Stepwise edits to a nanobody against a Planctomycetes thioredoxin

The target was thioredoxin from Planctomycetales: MNAINVNGTNFKEQVELANGPVLVDFWAPWCGPCRAMTGVVDEVAEAMDGQARVVKANVDETGSAAARYGIQAIPAFLVLEGGEVKERLTGVVTRETILDALRAHLSS

The starting nanobody binder, numbered sequentially rather than by an antibody scheme: QVQLVESGGGLVQAGGSLRLSCAASRRGFGLFEFAWFRQAPGKEREFVAKIGRSGRSTTYGDSVKGRFTISRDNAEYLVYLQMDSLKPEDTAVYYCAALRLIYTPDILGIRLYWGQGTQVTVSS

Computed backbone of the complex, before any changes:
């Protein structure tokens, strides 16, 4: 399953109220390093299908969520569960780094 | 560490013009790209314009293209937003932002620094 795009109207439902861990990719269209991560994030979404939800949060549409979670640099990757931050990765990272962060918080 | 102070906001009639200024910290000014964002009541923050380090590269949001012009004065550490042909829809708090490429062995990303904002109100 591909990464789900979220905005300010569905962030709570798709991310904070989701069952199980959620990876949130905070990005922006004007951010070159963020655009370089698009393929990686889609690969993570495919690898985690059925195990963890992967969402993309454009900070131009999710500014309140970015502020609540203290996002000061992008790209930023959070692993959230029940609205609680379990992992925080800042900047361009490898696919394996993201996968490891998610796998650390999978049930069973 | 990076301080940004916006000024020049106020009340203006539709069709009018206004110039916003952003005074930025002197230290490292030439390393930053700068951007303007705005936020209308009840809406998410919207990208307005971005200017590259040299001042040669500019990018504009679709809703402001042809009406707004971003510029920078590197000698005086100022960033400007010239707003022409203003519409009531341009009413918002306008924020200056400094954007720094972070390039360390462990991090490649864009660090954002925000000003406190200045109110622009366009009456019909």
């Amino acid at each position: 399953m591909n990464a789900i795009n979220v905005n300010g109207t569905n962030f709570k439902e798709q991310v904070e109220l989701a069952n199980g861990p959620v990876l949130v990719d905070f990005w922006a269209p004007w951010c070159g390093p963020c655009r370089a991560m698009t393929g990686v994030v889609d690969e993570v979404a495919e690898a985690m299908d059925g195990q963890a939800r992967v969402v993309k949060a454009n900070v131009d549409e999710t500014g309140s969520a970015a502020a609540r979670y203290g996002i000061q640099a992008i790209p930023a990757f959070l692993v959230l569960e029940g609205g609680e931050v379990k992992e925080r990765l800042t900047g361009v990272v490898t696919r394996e780094t993201i996968l490891d962060a998610l796998r650390a918080h999978l049930s069973s | 560490q990076v301080q940004l102070v916006e000024s020049g906001g106020g009340l203006v009639q539709a069709g009018g013009s206004l110039r916003l200024s952003c005074a930025a910290s002197r230290r490292g000014f030439g390393l930053f790209e700068f951007a303007w964002f705005r936020q209308a009541p009840g809406k998410e923050r919207e990208f307005v314009a971005k200017i590259g380090r040299s001042g040669r590269s500019t990018t504009y949001g679709d809703s402001v293209k042809g009406r707004f012009t971003i510029s920078r004065d590197n000698a005086e550490y100022l960033v400007y937003l010239q707003m022409d042909s203003l519409k009531p829809e341009d009413t918002a708090v306008y924020y200056c932002a400094a954007l720094r490429l972070i390039y360390t062995p462990d991090i490649l990303g864009i660090r954002l620094y925000w000003g406190q904002g200045t109110q622009v109100t366009v009456s019909s």

All structures, and every verdict on whether binding rose, fell or held steady, came from computation rather than measurement.

Step 1. Three edits were made in the binder's CDR3 loop: leucine 108 to threonine, isoleucine 110 to methionine and arginine 111 to glutamate. The variant scored level with the parent sequence and was not kept. Thr108 still lay against the target's Pro33 and Val92, while Met110 retained target Cys31 but traded Pro33 for Trp30. Their backbone hydrogen bonds, to Val92 and Ile74 respectively, survived. Glu111 only grazed target Gln72, where the arginine had rested. Gains and losses in the binder's framework contacts may have balanced out.

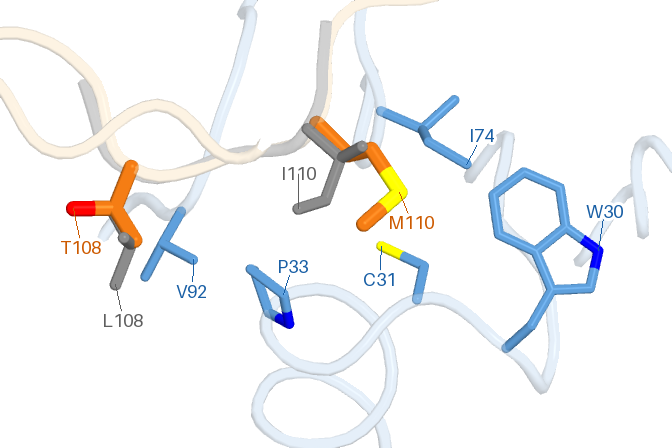
Isoleucine 110 to methionine and leucine 108 to threonine near target Trp30, Pro33, Ile74 and Val92, with old side chains gray, new ones orange and target residues blue. In every panel, a dashed line is a polar contact in that particular model; some don't hold up in repeat predictions, and the text doesn't count them.

Step 2. Changing leucine 101 to phenylalanine in CDR3 made the modelled interaction weaker. The leucine had only brushed target Pro33, and the variant could not be placed reliably. A rigid ring may have fitted this edge poorly, though so faint a contact explained little.

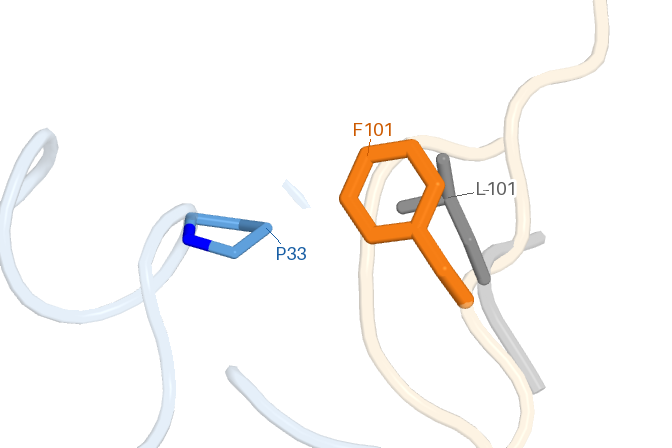
Leucine 101 to phenylalanine beside target Pro33.

Step 3. Isoleucine 102 to leucine, leucine 108 to alanine and arginine 111 to serine together scored below the parent sequence. No dependable complex emerged. Shortening Leu108 and Arg111 plausibly removed surface that had covered target Pro33, Val92 and Gln72, whereas Ile102 had hardly reached target Ala73.

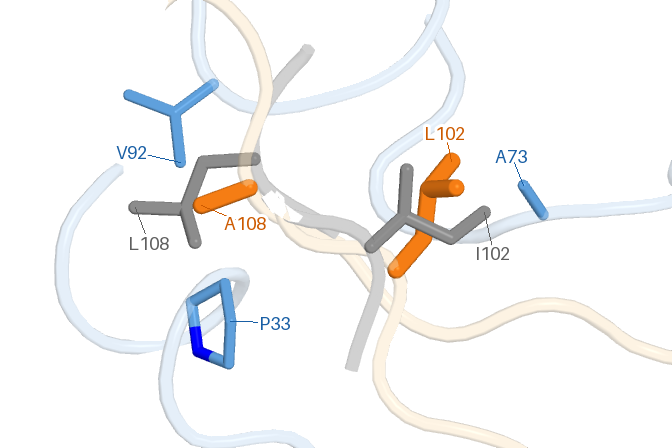
Leucine 108 to alanine and isoleucine 102 to leucine near target Pro33, Ala73 and Val92.

Step 4. With isoleucine 102 to glutamate, arginine 111 to phenylalanine and leucine 112 to tyrosine, the binder was predicted to bind more weakly. Its position became uncertain. Leu112 had sat against target Trp30 and made a backbone hydrogen bond with Gln72, so a tyrosine might have crowded that pairing, but the other edits could also have contributed.

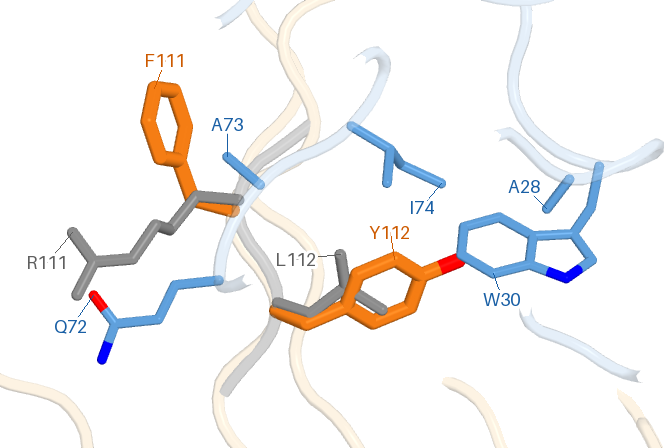
Leucine 112 to tyrosine and arginine 111 to phenylalanine, overlaid on the parent's pose near target Trp30, Gln72 and Ile74.

Step 5. Leucine 99 to tyrosine in CDR3, paired with isoleucine 110 to alanine, was expected to reduce affinity. Leu99 had leaned on target Trp30, and Ile110 had covered Cys31 and Pro33. Extra bulk at the first site or a gap at the second could account for the lack of a trustworthy binding mode.

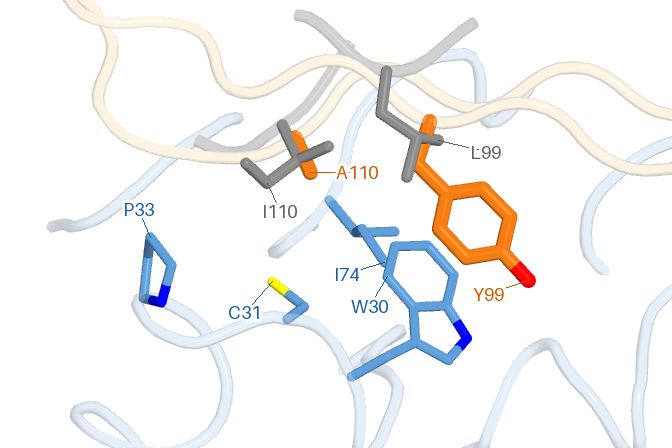
Isoleucine 110 to alanine and leucine 99 to tyrosine near target Trp30, Cys31 and Pro33.

Step 6. The single CDR3 edit glycine 109 to glutamate made the modelled interaction stronger, and this variant became the parent sequence. Glycine had only skimmed target Pro33, Ile74 and Pro75. Glutamate settled against target Ala73, although binder Arg111 eased away from Gln72. No salt bridge appeared, so the benefit probably came from the side chain's carbon stem, or from a less flexible loop once the glycine was gone.

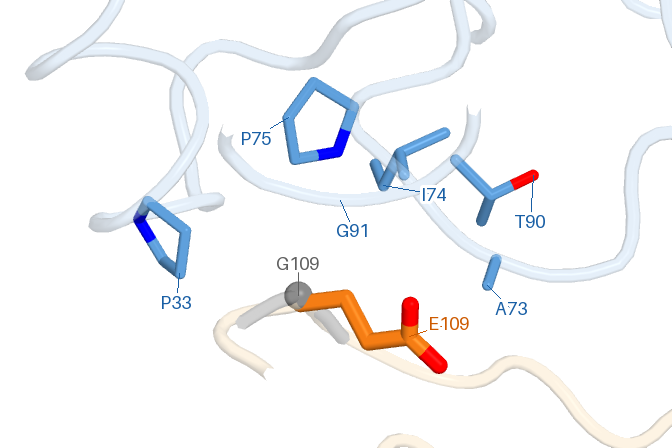
Glycine 109 to glutamate among target Pro33, Ala73, Ile74, Pro75 and Gly91.

Step 7. Taking glutamate 109 to tryptophan scored far below the parent sequence. The contact with target Ala73 gave way to an unreliable model. Position 109 lay between binder residues whose backbones bonded to the target, and a broad indole ring may have been too large to fit there.

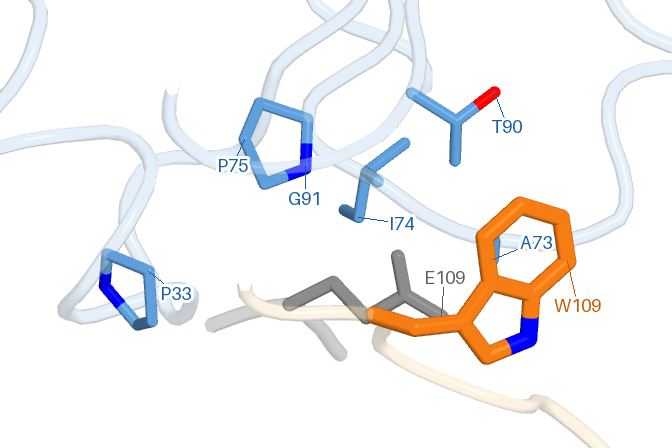
Glutamate 109 to tryptophan near target Ala73, Pro75, Thr90 and Gly91.

Step 8. Isoleucine 110 to asparagine plus leucine 112 to phenylalanine was predicted to bind much more weakly. In the parent sequence, Ile110 covered target Cys31 and Pro33, while Leu112 nestled among Trp30, Gln72, Ala73 and Ile74. A polar amide on the first patch and a ring in the second were both plausible reasons that no clear docking was found.

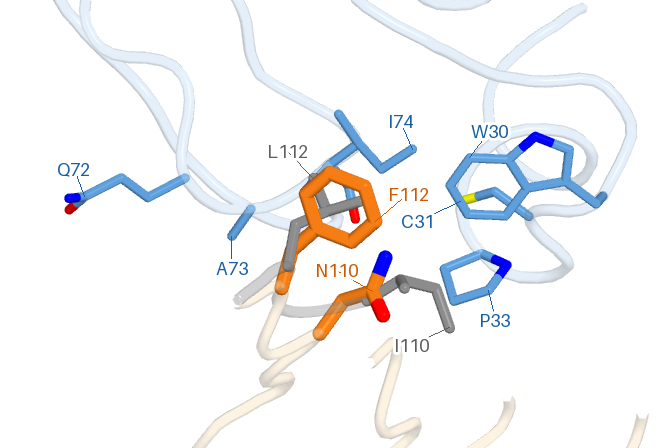
Isoleucine 110 to asparagine and leucine 112 to phenylalanine, overlaid on the parent's pose near target Trp30, Cys31, Pro33 and Ile74.

Step 9. The modelled interaction got much weaker with leucine 101 to isoleucine, leucine 108 to isoleucine and leucine 112 to asparagine. The first two leucines had both touched target Pro33, and their replacements changed shape but stayed hydrophobic. Asn112 put a polar group where leucine had met target Trp30 and Ile74, making it a likely suspect, though the complex was too uncertain to confirm this.

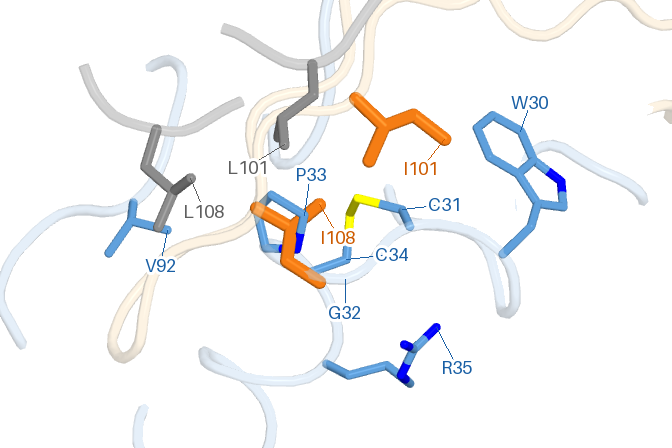
Leucines 108 and 101 to isoleucine, overlaid on the parent's pose near target Cys31, Pro33 and Val92.

Step 10. Leucine 101 to methionine, leucine 108 to isoleucine and glutamate 109 to aspartate were together expected to reduce affinity sharply. No credible placement resulted. Aspartate kept the charge but shortened the stem that had reached target Ala73, while the other edits reshaped the contacts with Pro33 and Val92. Even conservative edits could evidently be costly in combination.

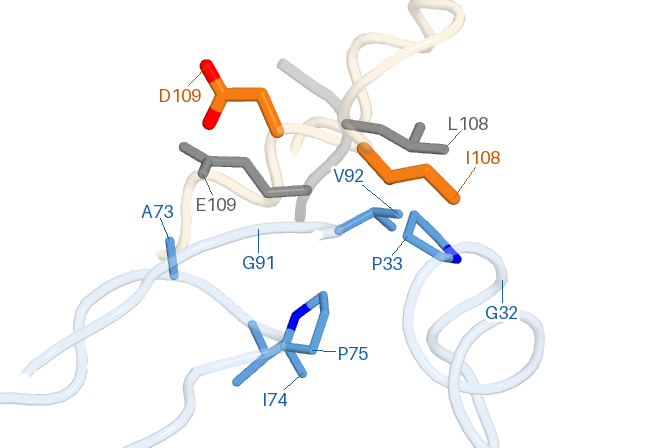
Leucine 108 to isoleucine and glutamate 109 to aspartate, overlaid on the parent's pose near target Pro33, Ala73 and Val92.

Step 11. On its own, isoleucine 110 to lysine left the binder scoring far below the parent sequence. Ile110 had lain over target Cys31 and Pro33 with its backbone bonded to Ile74, and the variant had no convincing fit. Burying a charged amine against that nonpolar surface probably cost too much in lost hydration.

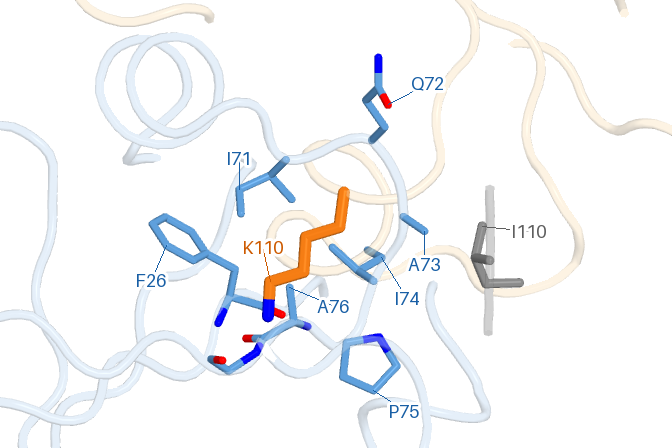
Isoleucine 110 to lysine, overlaid on the parent's pose near target Phe26, Ala73, Ile74 and Pro75.

Step 12. Much weaker binding was predicted for leucine 108 to phenylalanine, isoleucine 110 to threonine and leucine 112 to lysine. The original side chains had formed a hydrophobic row along target Val92, Pro33, Cys31 and Trp30. Bulk, a hydroxyl and a charge arrived at once, and the ill-defined complex could not be blamed on any one of them.

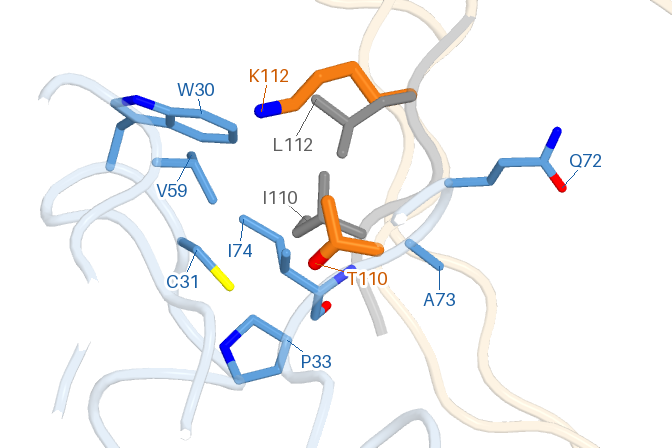
Isoleucine 110 to threonine and leucine 112 to lysine, overlaid on the parent's pose near target Trp30, Cys31, Pro33 and Ile74.

Step 13. Leucine 108 to valine with arginine 111 to leucine weakened the modelled interaction. The binder adopted a different pose, in which Val108 met target Trp30, Cys31 and Pro33 and bonded to the backbone of Ile74 instead of Val92. It had thus taken over roughly the role of Ile110, suggesting a slip in the loop's register. Leu111 made no lasting contact, where arginine had grazed target Gln72 and Ala73.

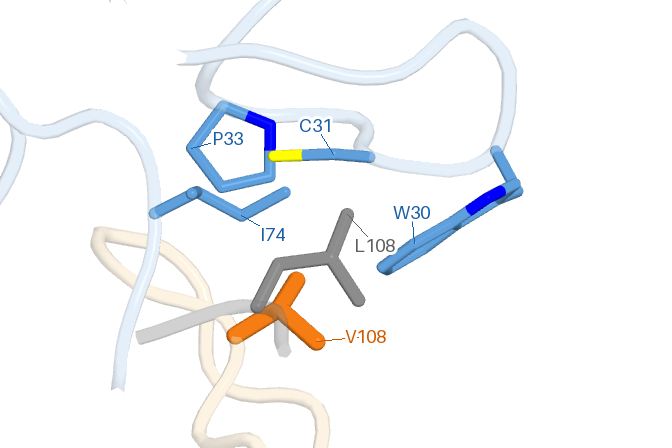
Leucine 108 to valine, with the old binder overlaid on the new pose near target Trp30, Cys31, Pro33 and Ile74.

Step 14. Glutamate 109 to leucine and leucine 112 to isoleucine were expected to enhance affinity, and both were carried forward. Leu109 kept the contact with target Ala73 and added Gly91, suggesting that this spot suited a medium-sized side chain and needed no charge. Ile112 touched less of the target but retained Trp30, Ile74 and the backbone bond to Gln72. Binder Glu44 lost some contact with target Ser64. Neither edit was tested alone, so the credit belonged to the pair.

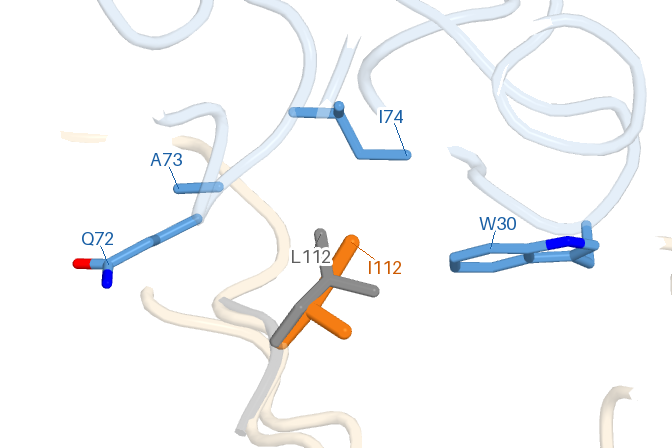
Leucine 112 to isoleucine near target Trp30, Gln72, Ala73 and Ile74.

Step 15. Phenylalanine 32 to tyrosine in CDR1, with arginine 100 to leucine and tyrosine 103 to aspartate in CDR3, scored above the parent sequence and replaced it. None of these positions held a persistent contact with the target before or after, so contacts did not explain the gain. An effect on loop shape or overall charge was possible.

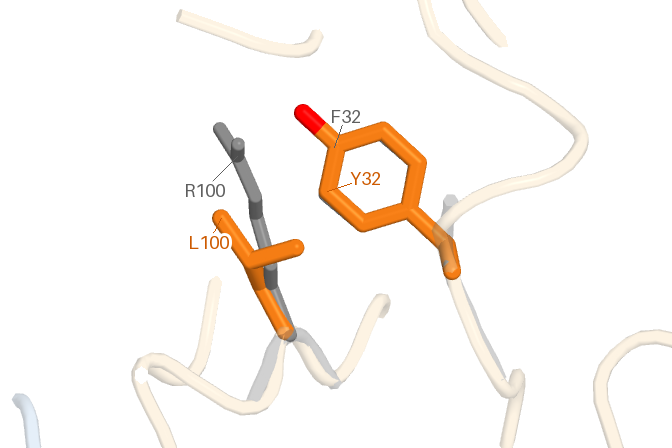
Phenylalanine 32 to tyrosine and arginine 100 to leucine, with no target residue close enough to be drawn.

Step 16. After the edit isoleucine 112 to arginine, the binder was predicted to bind far more weakly. Isoleucine had fitted against target Trp30 and Ile74, whereas the variant found no well-supported position. A long, charged side chain presumably could not be accommodated between those hydrophobic residues.

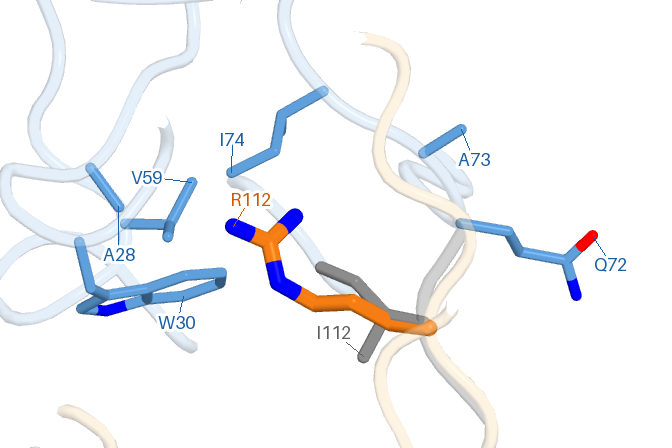
Isoleucine 112 to arginine, overlaid on the parent's pose near target Trp30, Val59, Gln72 and Ile74.

Step 17. Leucine 99 to arginine, leucine 108 to proline and isoleucine 110 to proline scored far below the parent sequence. The arrangement of the complex was unresolved. Proline has no backbone NH to donate, which could have disrupted the pairing with target Val92 and Ile74, and Arg99 brought a charge to the former leucine contact with Trp30.

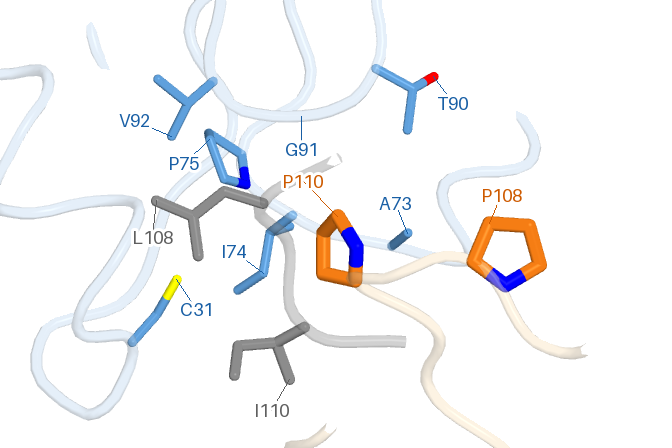
Isoleucine 110 and leucine 108 to proline, overlaid on the parent's pose near target Cys31, Ile74 and Val92.

The best design came from step 15 and carried Tyr32, Leu100, Asp103, Leu109 and Ile112. It scored far above the starting nanobody, with a confidently modelled interface.

Its sequence was: QVQLVESGGGLVQAGGSLRLSCAASRRGFGLYEFAWFRQAPGKEREFVAKIGRSGRSTTYGDSVKGRFTISRDNAEYLVYLQMDSLKPEDTAVYYCAALLLIDTPDILLIRIYWGQGTQVTVSS

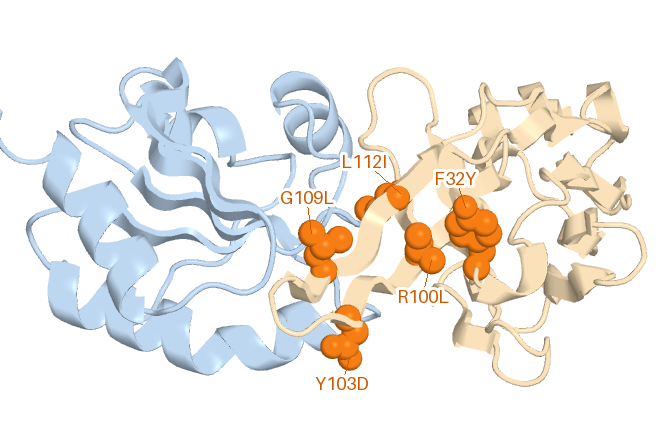
The whole final complex, with the target pale blue, the binder pale orange and side chains that differ from the start as orange spheres.

Overall, the predictions favored a CDR3 whose residues 108, 110 and 112 made backbone hydrogen bonds with target Val92, Ile74 and Gln72 while presenting aliphatic side chains. The best arrangement had Leu108 on target Pro33 and Val92, Leu109 on Ala73 and Gly91, Ile110 on Cys31 and Pro33, and Ile112 on Trp30 and Ile74. Thr108 and Met110 were tolerated in one combination, and glutamate outscored glycine at 109.

Around that core, binder Leu101 rested on target Pro33, and binder Phe37, Phe47, Lys50 and Leu99 surrounded target Trp30. Binder Glu44 hydrogen-bonded to target Gly63 and Ser64. These framework and CDR2 residues were never edited, so their side-chain preferences remained untested.

The clearest things to avoid, each shown by a single edit, were phenylalanine at 101, tryptophan at 109, lysine at 110 and arginine at 112. Prolines at 108 and 110, small polar residues at 110, and aromatic or polar residues at 112 also fared poorly in the predictions, though only in combination with other edits.